Swapping residues in a nanobody against PTS fructose transporter subunit IIA

Target, bacterial PTS fructose transporter subunit IIA: MKIVDLLSPAAIVPNLQATNKKAALEELADAIVGVEKDLDRQEVIGVLQERERLGSTGIGEGVAIPHGKLKDIDKLLISFGRSDSGVEFDSMDGKPARLFFLLLAPEESVGVHLKTLARISKLLKNSAVRRRLLDAPNGEEIYRVIGEEEEKL

Starting nanobody, with both chains numbered sequentially: QVQLVESGGGSVQAGGSLRLSCAASGQTSSILSMGWFRQAPGKEREGVAALLLELGVAYYADSVKGRFTVSLDNAKNTVYLQMNSLKPEDTALYYCAAARGTLKRPLRPRGYDYWGQGTQVTVSA

Predicted complex (target, then binder):
Amino acid sequence: MKIVDLLSPAAIVPNLQATNKKAALEELADAIVGVEKDLDRQEVIGVLQERERLGSTGIGEGVAIPHGKLKDIDKLLISFGRSDSGVEFDSMDGKPARLFFLLLAPEESVGVHLKTLARISKLLKNSAVRRRLLDAPNGEEIYRVIGEEEEKL
Amino acid sequence: QVQLVESGGGSVQAGGSLRLSCAASGQTSSILSMGWFRQAPGKEREGVAALLLELGVAYYADSVKGRFTVSLDNAKNTVYLQMNSLKPEDTALYYCAAARGTLKRPLRPRGYDYWGQGTQVTVSA
Repeated sequence: MKIVDLLSPAAIVPNLQATNKKAALEELADAIVGVEKDLDRQEVIGVLQERERLGSTGIGEGVAIPHGKLKDIDKLLISFGRSDSGVEFDSMDGKPARLFFLLLAPEESVGVHLKTLARISKLLKNSAVRRRLLDAPNGEEIYRVIGEEEEKL
Repeated sequence: QVQLVESGGGSVQAGGSLRLSCAASGQTSSILSMGWFRQAPGKEREGVAALLLELGVAYYADSVKGRFTVSLDNAKNTVYLQMNSLKPEDTALYYCAAARGTLKRPLRPRGYDYWGQGTQVTVSA
């Protein structure tokens, strides 16, 4: 499953206002809740925070991939966020996170979400891809860049 | 609750290759990080490579970058360390370790919850 097939353009937050982990998770969760009607905002935030308690999903080089499993959904849900100023996300390299993919998976999924997480991680490991995403002028260009660079995986 | 069993150690000449395996059993669904560590006699245990299992992100000590590769076989619950271009300085007892969370410093032993008993790697000049 391609990332752009799971990501709604309406779930892209090109200018995150958050400066810390809690606020960033809330802002990204709001983007998903805004496009997927039957979600409970507090439940979404809760599963993300619960996963973060096992250790930060900020993998370094400005990238974080917060994720969690959620009851009562039947497909993977993704949002994307970018912060120009950076978010204090307790990342593994101690630096702020600037590019975010948030992923919610069905609670009963086995391994399917891991393939998508690995694909996102592989995409964002490329420094040229990160630069293109940081330099994109708006959410529409962010979506286009993701689709183009994903084809090269 | 989790058992880790290393294998694949042995003796090899400098320039050679070895592949270490770490088979995990038990409650492995709780494991989010795995690492390879080594300890030479009289020295502290040092991190060699680590893998964040969910995200597939690997970290390497500077002394092994470009020579060692860590990978995961999800179907077998096994993490591998491919060691190429081996040097006598790589001689050590190699340990597999696993953690229930992601670690800020995955190449440091602190934070790993489970440890294997180690497999010896000896590299002769």

All structures and binding effects described here were computed, not measured.

The first variant, G101T in CDR3, was predicted to boost binding greatly and became the incumbent. Glycine had only grazed target L54, whereas threonine packed against it, and binder T102 gained a hydrogen bond to target R51. Contacts around CDR2 also shifted. A small branched side chain probably covered the target's leucine better and steadied the loop.

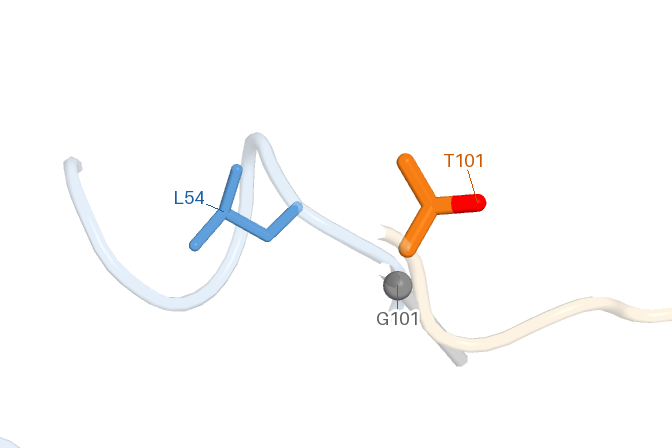
G101T beside target L54, with the old side chain gray, the new one orange and target residues blue. Each close-up shows one of several predicted models, with close polar atoms joined by dashes; the text goes by what most predictions agree on, which may be fewer bonds.

With T102V in CDR3, predicted binding was reduced. Valine kept the backbone hydrogen bond to target L54 and the packing on target G55, but lost the contact with target M92. Lacking a hydroxyl, it also gave up the hydrogen bond to target R51, a plausible cost in this version of the loop.

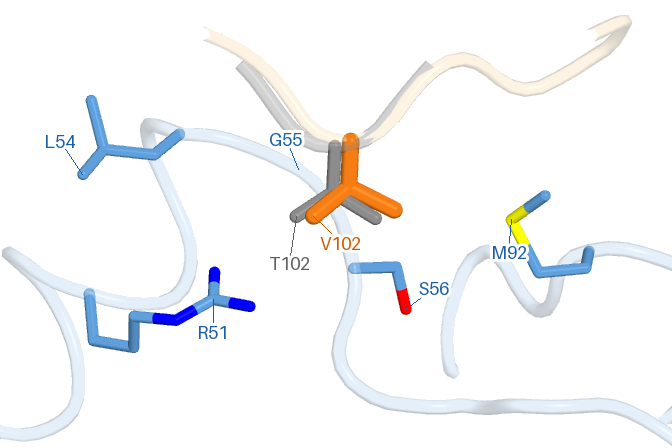
T102V with target R51, L54, G55, S56 and M92.

L32T+Y59A made the modelled interface deteriorate sharply, and the nanobody could not be placed reliably. L32 in CDR1 had rested against target L54, while Y59 in CDR2 had only brushed target M92. Both swaps removed hydrophobic surface, but their effects could not be separated.

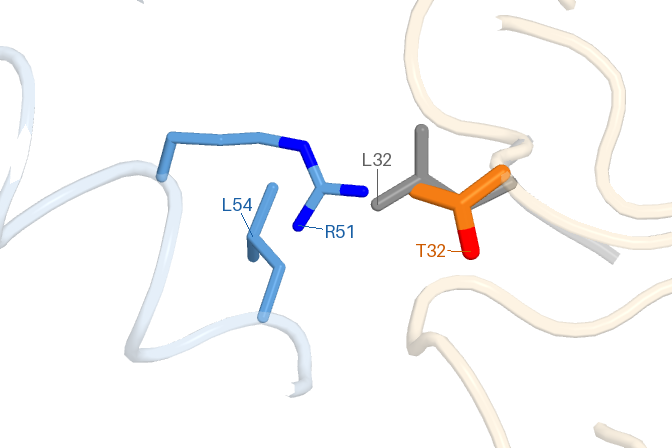
L32T near target R51 and L54.

The predicted effect of R100W+T101L in CDR3 was negative. Leucine packed on target L54 as threonine had, while tryptophan made no lasting contact where arginine had skimmed that same residue. The extra hydrophobic bulk found no new partner, though the contacts did not explain the decline.

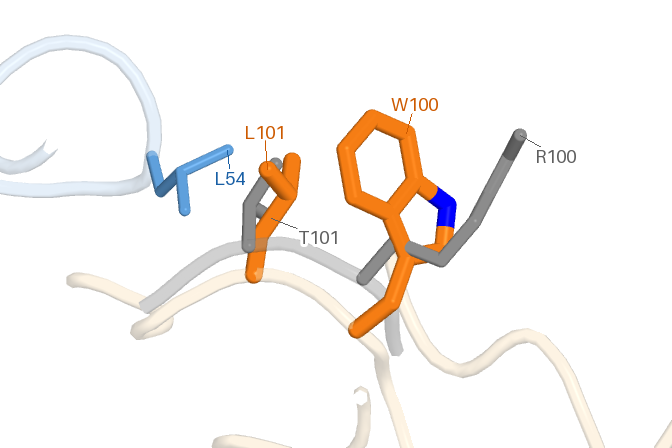
R100W+T101L beside target L54.

L32P+L52P was predicted to diminish binding severely, leaving no dependable model of the complex. These leucines, in CDR1 and CDR2, had packed on target L54 and M92, respectively. Proline offers less reach and restricts the backbone, so either swap may have disturbed packing or loop shape.

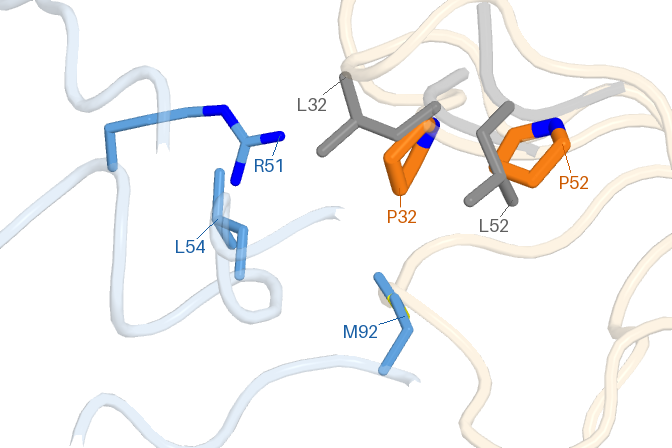
L32P+L52P laid onto the incumbent's pose, with target R51, L54 and M92.

The modelled interface deteriorated with T102V+K104R. Arginine preserved the CDR3 lysine's salt bridge to target D90 and added hydrogen bonds to the backbone of target D90 and S91. However, valine again lost the bond to target R51, and binder L52 left target M92. The new hydrogen bonds apparently did not compensate.

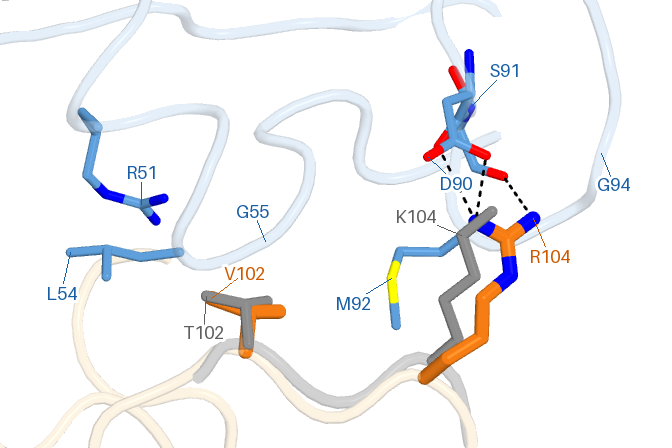
T102V+K104R with target R51, L54, G55, D90, S91 and M92.

E54L+L55S in CDR2 had a strongly negative predicted effect, and the binding position became uncertain. Binder E54 had formed a salt bridge with target R51, hydrogen-bonded to target H67 and packed on target L114. Binder L55 had lain against target T57 and I59. Removing a paired charge and a hydrophobic side chain together probably undermined the loop's hold.

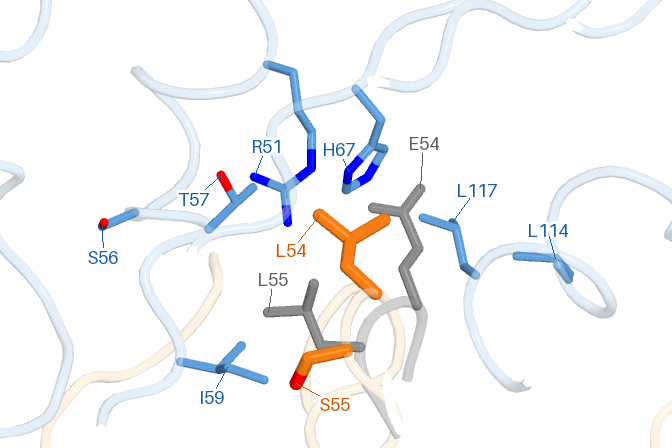
E54L+L55S laid onto the incumbent's pose, with target R51, T57, I59, H67 and L114.

Predicted binding fell steeply with Y59W+K104N, which yielded no trustworthy pose. Binder Y59 had made only glancing contact with target M92, but binder K104 had paired with target D90. Neutral asparagine cannot form that salt bridge, although the larger ring at position 59 may also have been responsible.

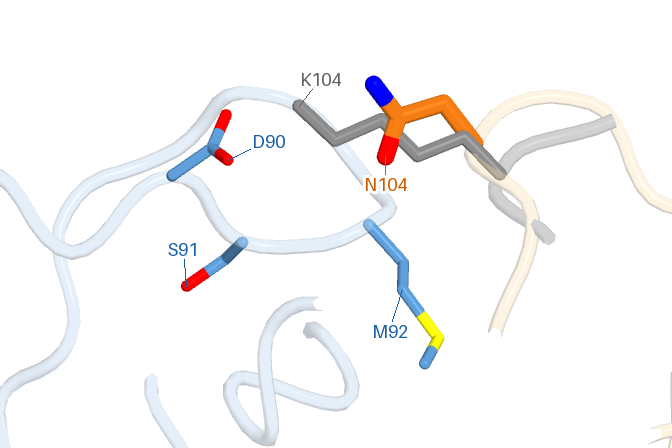
K104N near target D90, S91 and M92.

R100T alone was predicted to diminish binding. Both side chains made only marginal contact with target L54, yet binder L52 lost its packing on target M92. The arginine may have mattered indirectly, perhaps by supporting the shape of CDR3.

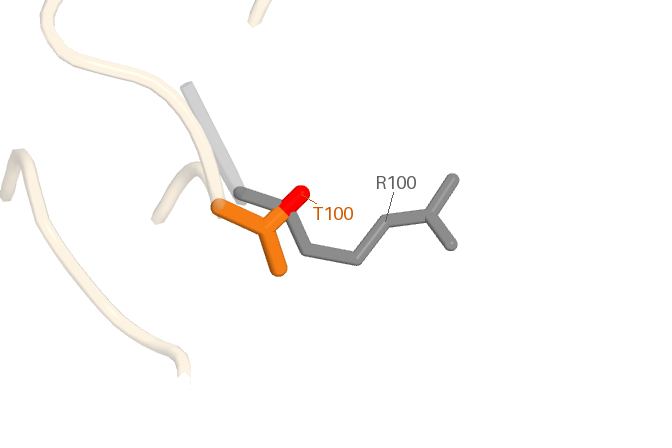
R100T, with no target residue close enough to be drawn.

For L32N, predicted binding was greatly reduced and no reliable pose emerged. This swap isolated the CDR1 leucine that had packed on target L54. Asparagine is similar in size but polar, so the result suggested that this contact needed a hydrophobic partner.

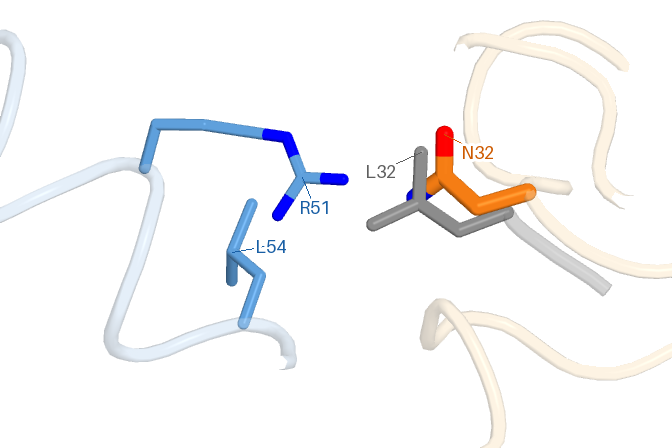
L32N near target R51 and L54.

With T102V+L103P in CDR3, the modelled interface improved, and this variant became the incumbent. Valine retained the backbone bond to target L54 and packing on target G55 and M92, while proline, like the leucine before it, only grazed M92. Binder L55 moved from target T57 and I59 to target I65 and L117. Since T102V alone had been unfavorable and had shown a similar shift, proline appeared to make the difference, perhaps by stiffening the loop.

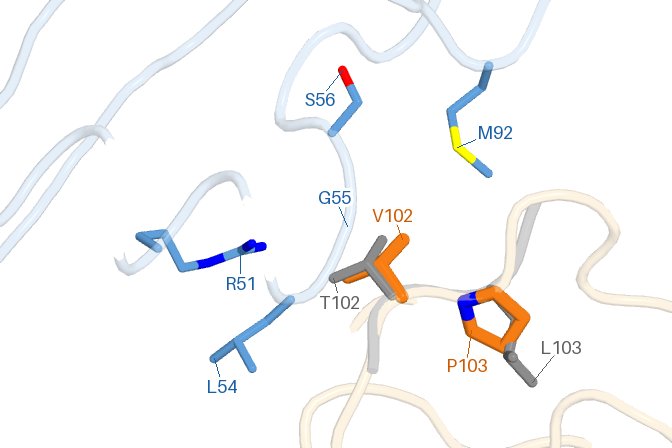
T102V+L103P with target R51, L54, G55, S56 and M92.

E54Y+V102T was predicted to diminish binding substantially. Tyrosine packed on target L114 and L117 but lacked the glutamate's salt bridge to target R51 and hydrogen bond to target H67. Binder L55 also left target I65 and L117. The restored threonine regained its bond to R51 but lost contact with target M92. Losing the charge pair was a plausible cause, though neither swap was isolated.

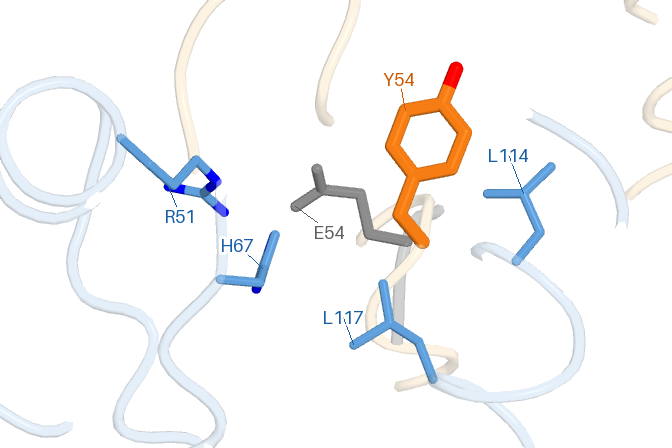
E54Y with target R51, H67, L114 and L117.

The predicted effect of E54Y+K104W was strongly negative, with no credible placement on the target. Binder E54 and K104 had formed salt bridges with target R51 and D90, respectively. Bulky, uncharged rings could reproduce neither, which probably contributed.

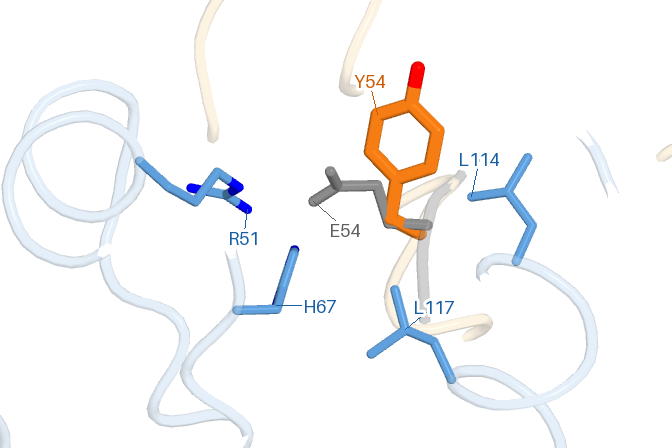
E54Y laid onto the incumbent's pose, with target R51, H67, L114 and L117.

Under L32K+L55T the modelled interface deteriorated badly, and the pose was unresolved. Binder L32 had covered target L54, and binder L55 had packed on target I65 and L117. A charged lysine and a shorter, more polar threonine were both likely poor matches for these hydrophobic surfaces.

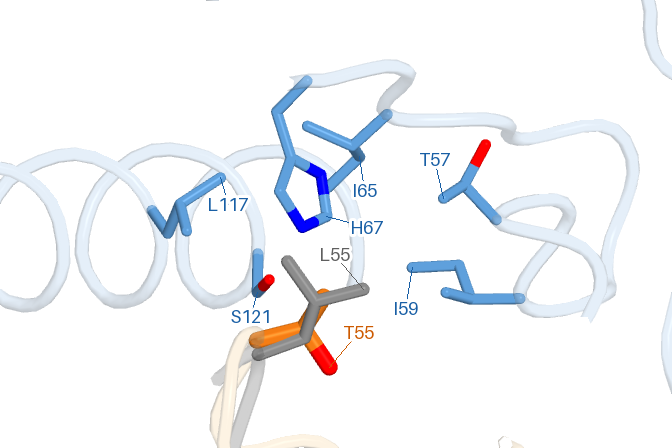
L55T with target T57, I59, I65, H67, L117 and S121.

G56L+P106L was predicted to boost binding and was carried forward as the incumbent. In CDR2, leucine reached target A118, where glycine had made no stable contact. In CDR3, leucine packed on target M92 as proline had, although binder T101 lost its packing on target L54. Added hydrophobic contact may have helped, but neither swap could be credited alone.

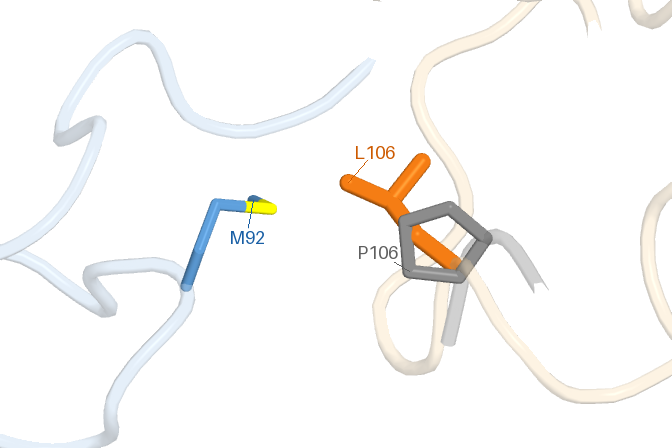
P106L beside target M92.

Predicted binding was far weaker with E54Y+L106V, and the complex could not be modelled with confidence. Tyrosine again removed the charge that had paired with target R51, while valine shortened the side chain that had met target M92. The recurring losses with E54Y pointed toward the glutamate, without clearing the valine.

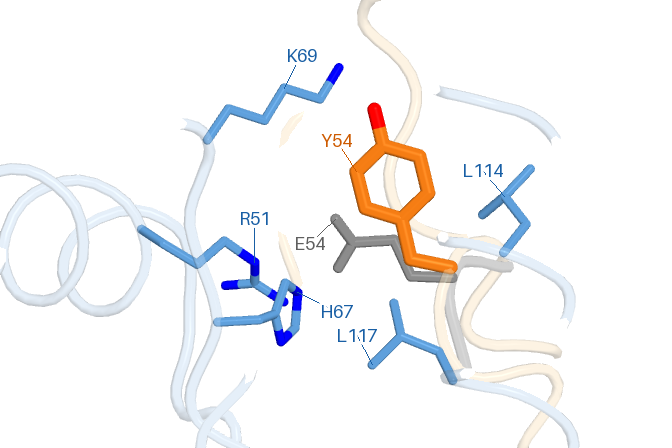
E54Y with target R51, H67, K69, L114 and L117.

L55M+L56A in CDR2 left predicted binding essentially unchanged, so the incumbent stayed. Methionine kept the packing on target I65 and the backbone hydrogen bond to target S121, and exchanged target L117 for I59 and H67. Alanine only brushed target A118 and S121. Either both swaps were tolerated or their effects offset each other.

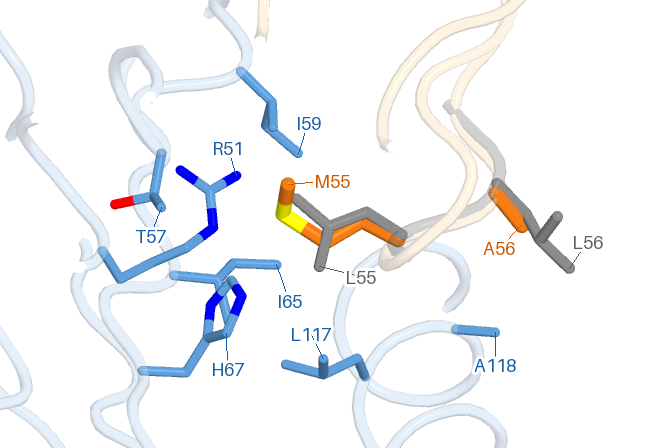
L55M+L56A with target I59, I65, H67, L117 and A118.

The best design overall carried G56L+G101T+T102V+L103P+P106L. Its predicted binding was greatly improved over the start, and its interface was modelled with confidence.

Final nanobody: QVQLVESGGGSVQAGGSLRLSCAASGQTSSILSMGWFRQAPGKEREGVAALLLELLVAYYADSVKGRFTVSLDNAKNTVYLQMNSLKPEDTALYYCAAARTVPKRLLRPRGYDYWGQGTQVTVSA

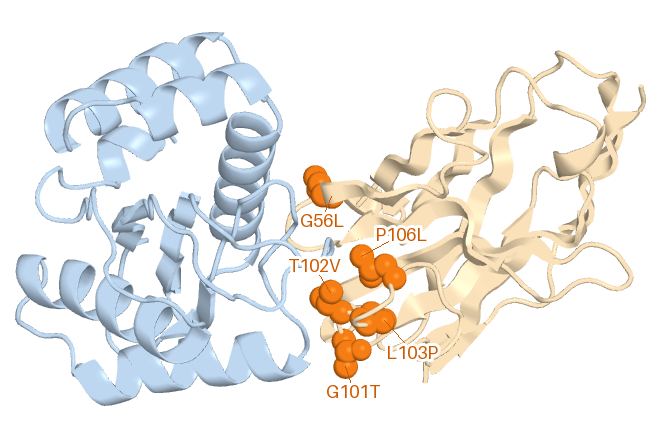
The final complex, with the target pale blue, the binder pale orange and the side chains that differ from the start as orange spheres.

For this target, the predictions favor hydrophobic packing around a buried-looking network of polar contacts, or more specifically a glutamate at binder position 54 paired with target R51 and H67. They favor leucine at binder position 32 against target L54, and leucine or possibly methionine at position 55 against target I65. Leucines at binder positions 56 and 106, favored as a pair, covered target A118 and M92, while binder V57 and Y59 met target I59.

In CDR3, the predictions favor arginine at 100, threonine over glycine at 101, and valine at 102 when proline follows it, with the backbone bond to target L54 intact. Lysine at 104 is the cautious choice, although its salt bridge to target D90 was not among the final design's main contacts. The predictions argue against polar side chains or proline at binder position 32, short polar ones at 55, and loss of the charge at 54 or 104. Of these warnings, only the one against asparagine at 32 came from a swap tested alone.